The target is a glutaredoxin-dependent arsenate reductase from the Bacteroidota/Chlorobiota group, and the binder is a nanobody of 118 residues.

Target sequence: MLKIYHNPRCAKSRAGLKYLQDKGLEPEIRLYLKEEFTESELADVLMRMNKAPQEIIRTQEKIYKTNFKGKNFNRDEWIKILIEYPKLIQRPIVVSKHKAIFADPAENMEEIF

Starting nanobody: QVQLVQSGGGLVQAGGSLRLSCAASVRLSSLYLIGWYRQAPGKQRELVADIFDDGDTEYADSGKGRFTISRDNAKNTVYLQMNRLKPEDTAVYYCHALPSGLNMRIAWGQGTQVTVSS

Structure prediction before any mutation:
Amino acid sequence: MLKIYHNPRCAKSRAGLKYLQDKGLEPEIRLYLKEEFTESELADVLMRMNKAPQEIIRTQEKIYKTNFKGKNFNRDEWIKILIEYPKLIQRPIVVSKHKAIFADPAENMEEIF
Amino acid sequence: QVQLVQSGGGLVQAGGSLRLSCAASVRLSSLYLIGWYRQAPGKQRELVADIFDDGDTEYADSGKGRFTISRDNAKNTVYLQMNRLKPEDTAVYYCHALPSGLNMRIAWGQGTQVTVSS
């Protein structure tokens, strides 16, 4: 099962999807900006990526710089923050049966095949 | 699953216009987005235009200012108006749609050839 956490308005996210399509693959599309993550879903993605929540934050976002930069939150607290502010999540993220990766550049997806 | 039926392609002289149509088997309100990609011979498939559920649009730079995407919700149909066509616009144009909902898949139309002669 192949799934992409996708923002169709984002060129990087579109490039990740195109990479899969060019290989003849048809992933399920998860529109994480329209359909909120559950805590267990995001925790599972992070586990498959082998990453802490802080490692998938788009730190260039104004709301991160204003509200969250330099603050100490535990893992569960960061997961809740990312669910509330999903634009902070790096995209696209591609999930296979065993792994998840940040697919920018799209060549990173060679690690999940 | 969502079926997309395309029409409106063909041969046109440079500077001319064409309107592509894509009829969906479901109400457009059940789609998060619907739009077009194109693929020229020997090139990769590229975005042309999308229209989203909120009515917002996205255009690739190659057609910006010349191409207009619009929809008719009563007919479950989306249109791509292509003006001032150039030979570089020659491609197969594919309608695509993404249904609203969790873990949905992109649906593709059959493709429509557009050929722009110099």
């Amino acid at each position: 099962m192949l799934k992409i956490y996708h923002n169709p308005r984002c060129a990087k996210s579109r490039a990740g999807l195109k990479y899969l399509q060019d290989k003849g693959l048809e992933p399920e599309i998860r529109l994480y900006l329209k359909e909120e993550f559950t805590e267990s879903e995001l925790a599972d993605v992070l586990m498959r990526m082998n990453k802490a929540p802080q490692e998938i934050i788009r730190t260039q976002e104004k709301i991160y710089k204003t509200n969250f930069k330099g603050k100490n939150f535990n893992r569960d607290e960061w997961i809740k923050i990312l669910i509330e502010y999903p634009k902070l999540i790096q995209r696209p993220i591609v999930v296979s049966k065993h792994k998840a990766i940040f697919a920018d550049p799209a060549e990173n997806m060679e690690e999940i095949f | 699953q969502v079926q997309l039926v395309q029409s409106g392609g063909g041969l046109v002289q440079a500077g001319g216009s064409l309107r592509l149509s894509c009829a969906a088997s479901v109400r457009l309100s059940s789609l998060y987005l619907i739009g077009w990609y194109r693929q020229a011979p020997g090139k990769q498939r590229e975005l042309v235009a999308d229209i989203f559920d909120d009515g917002d649009t996205e255009y690739a730079d190659s057609g910006k200012g010349r191409f207009t995407i619009s929809r008719d919700n009563a007919k479950n149909t989306v249109y791509l108006q292509m003006n001032r066509l150039k030979p570089e616009d020659t491609a197969v144009y594919y309608c695509h749609a993404l249904p609203s909902g969790l873990n949905m898949r992109i649906a593709w139309g059959q493709g429509t050839q557009v050929t722009v002669s110099s």

The site combines a strand with neighbouring loops and a helix. Target P8, I29 and L31 provide nonpolar surface among charged residues such as target R9, R30, K34 and E35. The nanobody's CDR3 loop runs along the strand, CDR1 and CDR2 meet the loops, and the framework touches the helix.

Numbering is sequential along each chain, and residues belong to the binder unless marked as the target's. All structures and binding effects described here, however believable, are computed rather than measured. Each mutant is made from the best design so far, called the baseline, and compared with it.

## Mutant 1

What does D56E/N103T/M104A, spanning CDR2 and CDR3, do to the starting design?

Prediction: The modelled interface is essentially unchanged, and the baseline stays. E56 preserves the salt bridge to target R9, and A104 keeps the backbone hydrogen bond to target I29, which needs no long side chain. T103 rests against target R30, giving up contacts with target K3, E28 and I29.

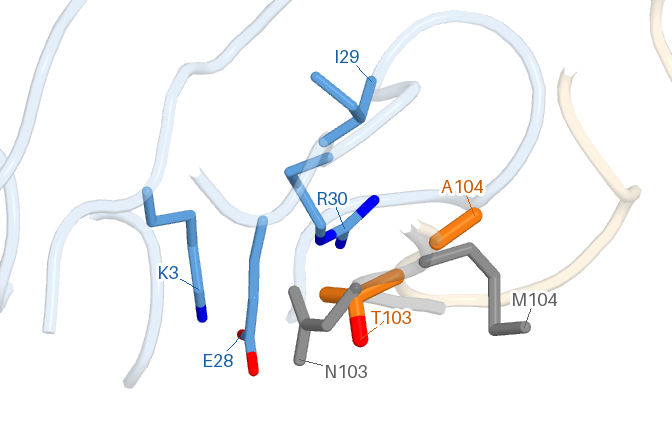
N103T and M104A near target K3, E28, I29 and R30, with old side chains gray, new ones orange and target residues blue. Dashes in these pictures mark polar contacts in a single prediction; the description keeps to bonds found in a majority of the models.

## Mutant 2

How does G101S/N103T in CDR3 fare?

Prediction: The modelled interface deteriorates sharply. G101 only grazes target E35 in the baseline, and the mutant cannot be placed reliably. Since mutant 1 tolerates N103T, the loop may need glycine's flexibility, although G101S is not tested alone.

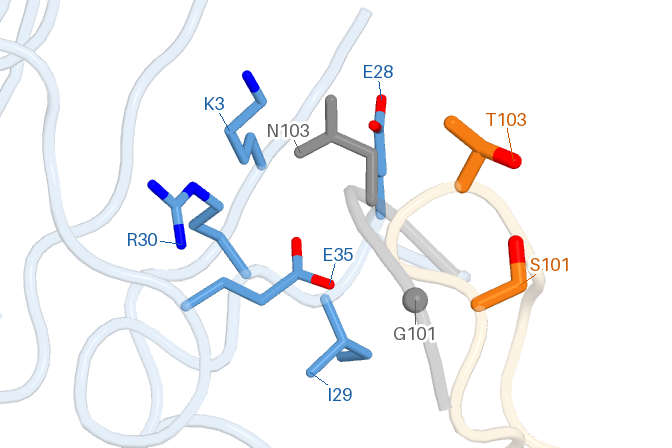
G101S and N103T with target K3, E28, I29, R30 and E35.

## Mutant 3

What follows from placing an acid in CDR3 with I106D?

Prediction: There is a large deterioration in the modelled interface. I106 lies against target I29, whereas the mutant has no dependable pose. Trading a nonpolar contact for a charge is probably costly in this version of the loop.

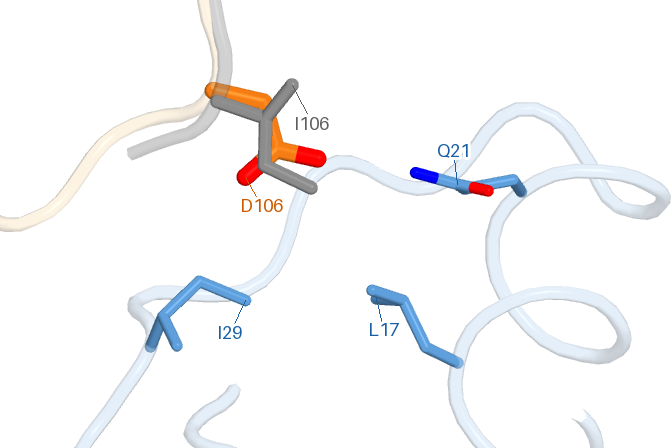
I106D laid onto the baseline pose, near target L17, Q21 and I29.

## Mutant 4

What about two nonpolar replacements in CDR3, L102I/I106F?

Prediction: The modelled interface improves, and this mutant becomes the baseline. F106 retains the contact with target I29 and also reaches target L17 on the helix. I102 stays against target E35 but leaves target R30. The ring's wider reach may explain the gain, though neither replacement is isolated.

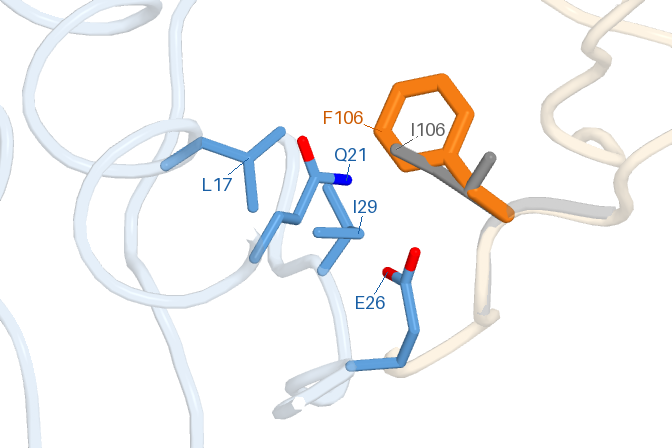
I106F among target L17, Q21, E26 and I29.

## Mutant 5

What happens when Y32W enlarges an aromatic ring in CDR1?

Prediction: The modelled interface deteriorates greatly. Y32 sits against target L31 and K34, and with tryptophan no trustworthy pose emerges. This spot may depend on tyrosine's particular shape or its hydroxyl.

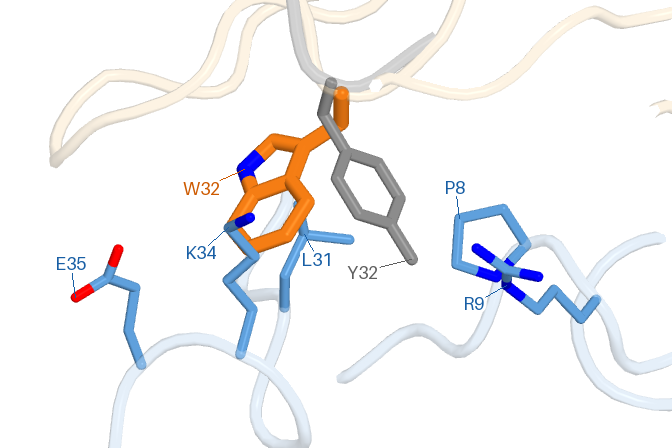
Y32W laid onto the baseline pose, beside target P8, L31 and K34.

## Mutant 6

How does Y32K/F52M/L98F, with one replacement in each CDR, compare?

Prediction: The modelled interface deteriorates severely, leaving the pose uncertain. In the baseline, Y32 meets target L31 and K34, F52 meets target R9, and L98 meets target I29 and L31. Disturbing any of this packing could be responsible.

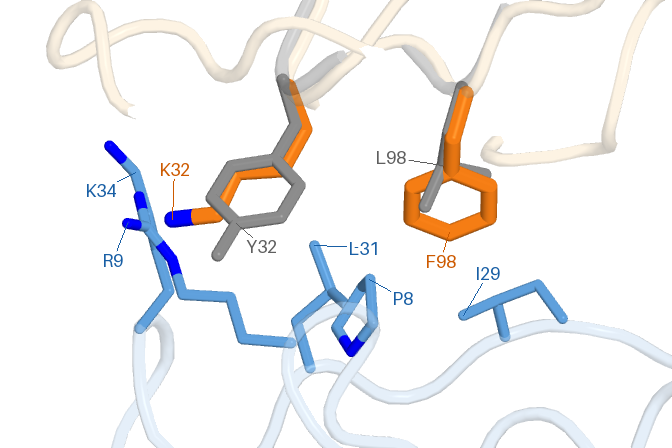
Y32K and L98F laid onto the baseline pose, near target I29, L31 and K34.

## Mutant 7

Where does P99L/M104S/F106D in CDR3 lead?

Prediction: The modelled interface improves greatly, and all three replacements enter the baseline. D106 loses target L17 but hydrogen-bonds to target Q21 and still touches target I29. S104 keeps the backbone bond to target I29 and now nestles against target I29 and L31. L99 brushes target L31, where proline had no steady contact.

Elsewhere, L98 moves from target L31 to P8, I102 gains target R30, and D54 loses its salt bridge to target R9. Given mutant 3, aspartate at 106 seems to depend on its neighbours, which may position it for the hydrogen bond.

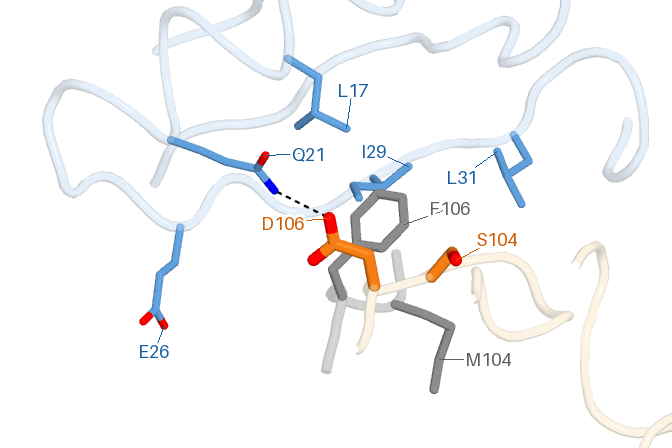
F106D and M104S with target L17, Q21, I29 and L31.

## Mutant 8

Does shortening a CDR2 acid with E58D matter?

Prediction: The modelled interface holds about level, so the baseline keeps E58. Glutamate only skims target P8, R9 and R14, and aspartate skims just target R9, suggesting that neither contributes much.

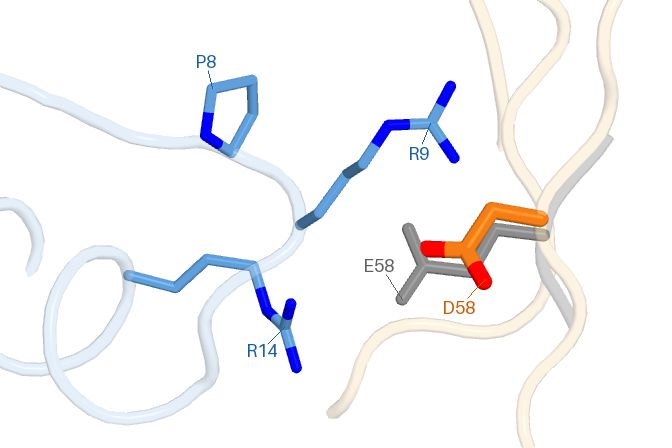
E58D near target P8, R9 and R14.

## Mutant 9

What is the effect of D56Y/I102S, in CDR2 and CDR3?

Prediction: A steep deterioration of the modelled interface follows, with no reliable pose. Tyrosine cannot reproduce the salt bridge from D56 to target R9, and serine offers less surface than I102 to target R30 and E35. Either loss could matter.

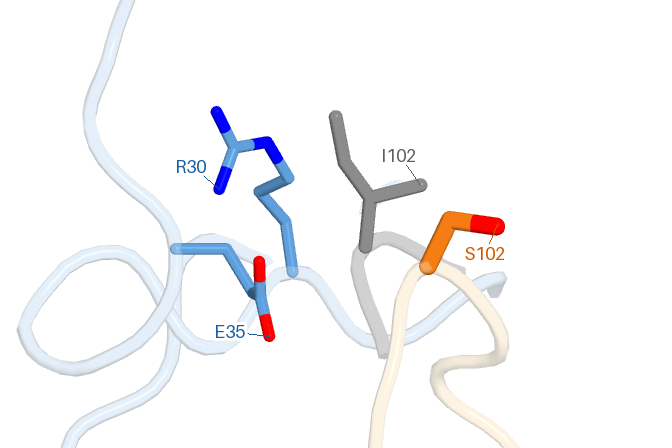
I102S laid onto the baseline pose, beside target R30 and E35.

## Mutant 10

How does CDR3 respond to S104P?

Prediction: The modelled interface deteriorates markedly, and the binder's placement becomes uncertain. S104 pairs its backbone with that of target I29. Proline lacks an amide hydrogen and restricts backbone shape, so it probably disrupts this pairing.

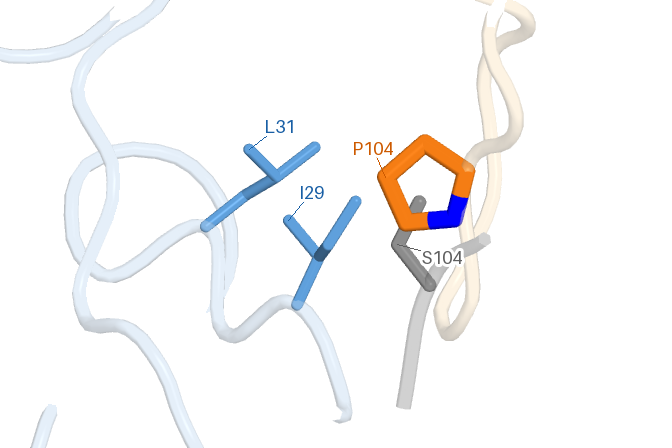
S104P next to target I29 and L31.

## Mutant 11

What comes of Y32G/D53N/L99I, spread across the CDRs?

Prediction: The modelled interface deteriorates heavily. G32 barely reaches target L31, where tyrosine covered target P8, L31 and K34. Neutral N53 loses the salt bridge to target K34, and I99 grazes target I29 instead of L31.

The binder shifts, gaining contacts through D50 and F52 but losing the packing of I102 and the backbone bond of S104. Releasing the hold around target K34 may thus unsettle CDR3 too.

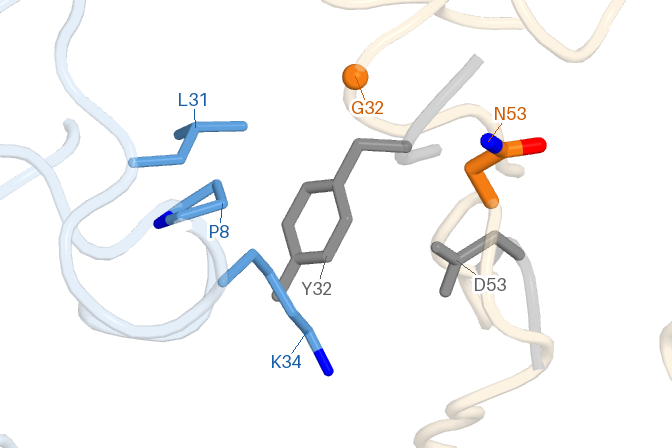
Y32G and D53N with target P8, L31 and K34.

## Mutant 12

How does Y32R/I102T, in CDR1 and CDR3, turn out?

Prediction: Deterioration of the modelled interface is large, and no convincing pose remains. Arginine replaces a ring with a positive charge near target K34, which may repel it. Threonine also shortens the side chain lying against target R30 and E35.

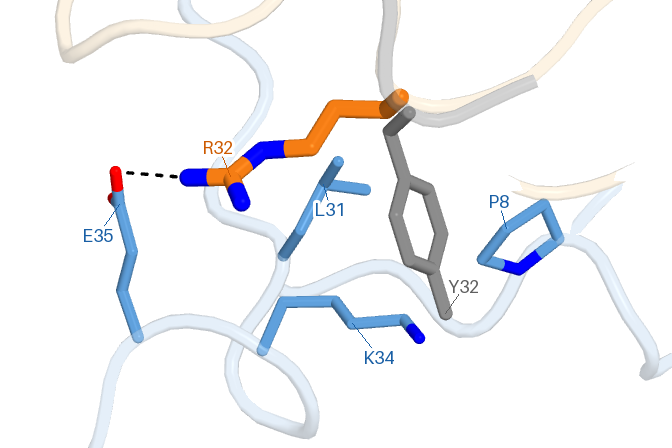
Y32R among target P8, L31, K34 and E35.

## Mutant 13

What if D56Y/S104M pairs a CDR2 tyrosine with the original CDR3 methionine?

Prediction: The modelled interface deteriorates strongly, without a credible pose. The acid facing target R9 is gone, as in mutant 9. Methionine is accepted in earlier baselines, but might now crowd the spot where S104 meets target I29 and L31.

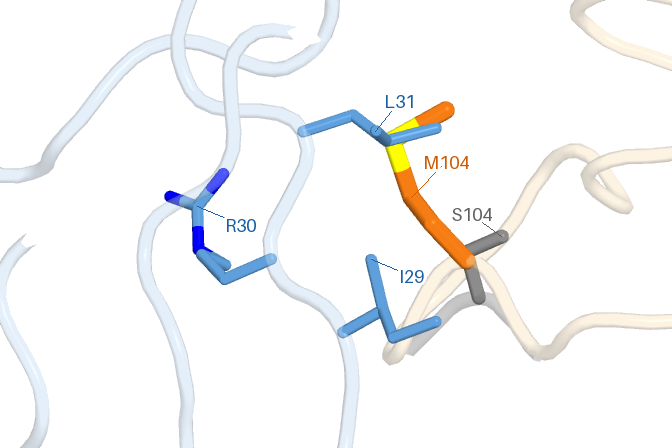
S104M laid onto the baseline pose, near target I29, R30 and L31.

## Mutant 14

What does Y32G/D56Y do in CDR1 and CDR2?

Prediction: The modelled interface deteriorates by a wide margin. The mutant removes both the ring against target P8, L31 and K34 and the charge paired with target R9, which plausibly explains why its pose is unresolved.

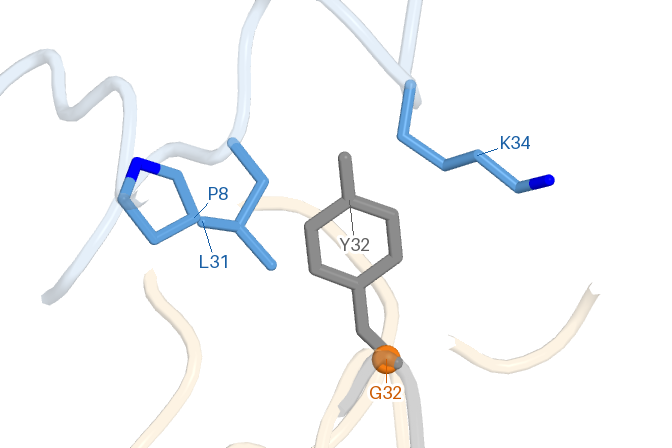
Y32G laid onto the baseline pose, with target P8, L31 and K34.

## Mutant 15

How do the larger side chains of Y32W/L33F/S104R fare in CDR1 and CDR3?

Prediction: The modelled interface deteriorates drastically, and no pose is dependable. Y32W could suffice, judging from mutant 5. Extra bulk where binder L33 meets target P8, or where S104 meets target I29 and L31, may add to the damage.

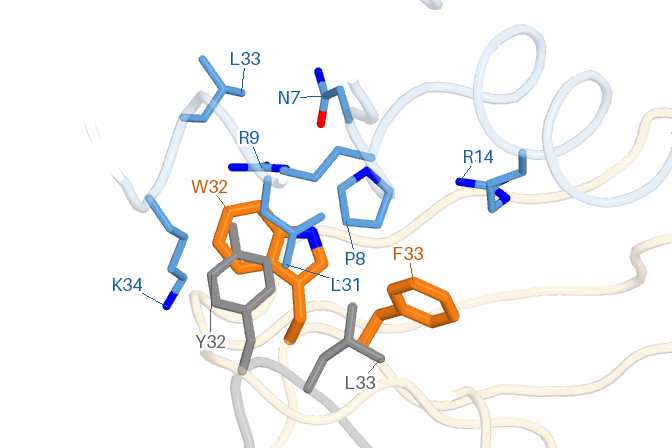
Binder Y32W and L33F near target P8, R9, L31 and K34.

## Mutant 16

What results when E58L/I102R removes a CDR2 acid and adds a CDR3 base?

Prediction: The modelled interface improves, and both replacements are carried forward. Where isoleucine simply rested on target R30 and E35, R102 forms a salt bridge with target E41 and a hydrogen bond to the backbone of target E36. These may outweigh the like charge of nearby target R30. L58, like glutamate, only skims target P8, R9 and R14, but its share cannot be separated.

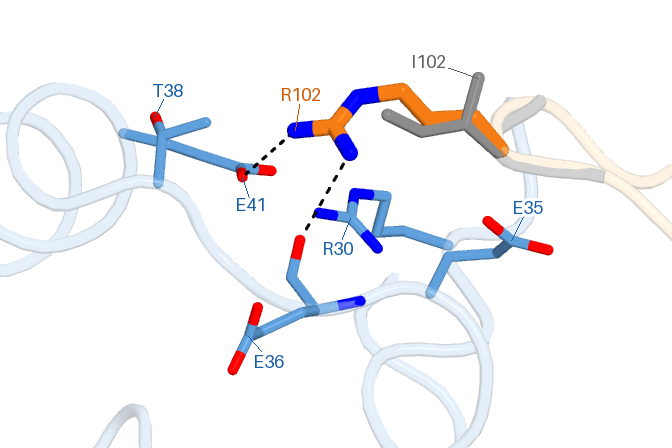
I102R with target R30, E35, E36 and E41.

## Mutant 17

Does moving a side-chain branch in CDR3 with L98I make a difference?

Prediction: An improvement in the modelled interface makes this the baseline. I98 keeps leucine's contact with target P8 and adds target L31, although S104 loses its own contact there. Branching nearer the backbone appears to fit this nonpolar patch better.

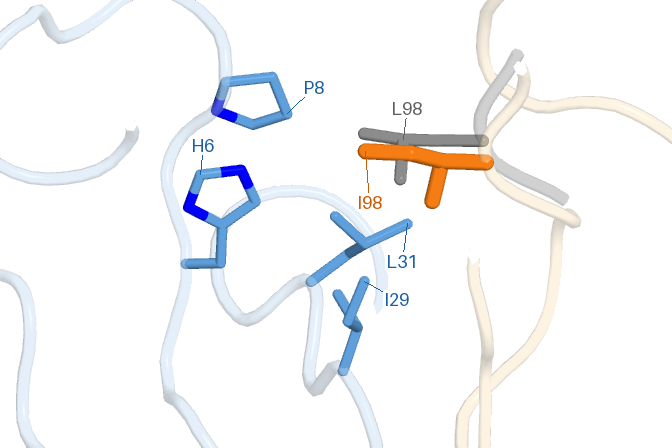
L98I among target H6, P8, I29 and L31.

## What this target wants

Mutant 17 is the best design overall, with a modelled interface greatly improved over the start. It carries E58L/L98I/P99L/L102R/M104S/I106D.

Final nanobody: QVQLVQSGGGLVQAGGSLRLSCAASVRLSSLYLIGWYRQAPGKQRELVADIFDDGDTLYADSGKGRFTISRDNAKNTVYLQMNRLKPEDTAVYYCHAILSGRNSRDAWGQGTQVTVSS

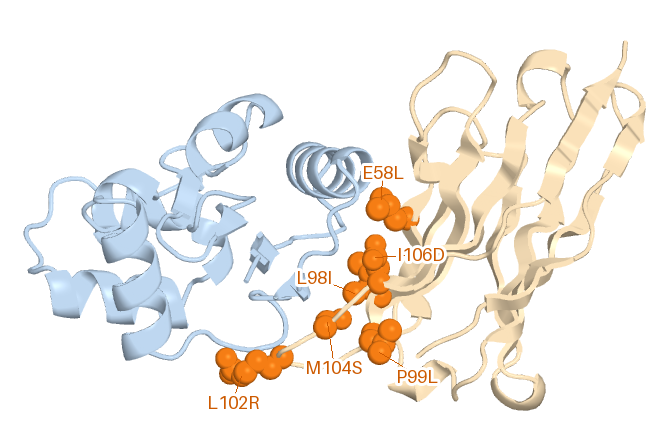
The final complex, with the target pale blue, the binder pale orange and side chains that differ from the start as orange spheres.

The predictions favor closely fitted packing around target P8 and L31, using tyrosine at binder position 32, leucine at 33 and isoleucine at 98. Around this patch they favor complementary charges: acids at 53 and 56 for target K34 and R9, and arginine at 102 for target E41. F52 also rests against target R9, while framework Q44, R45 and L47 meet the helix.

Along the strand, the favored design has serine at 104, its backbone bonded to target I29. Aspartate at 106 reaches target Q21 in the loop containing L99 and S104, but is disfavored as a lone replacement in the starting design.

The predictions argue most directly against tryptophan at 32 and proline at 104. With less certainty, because these replacements come in combinations, they also discourage glycine or a basic residue at 32, tyrosine at 56, serine at 101 and small polar residues at 102.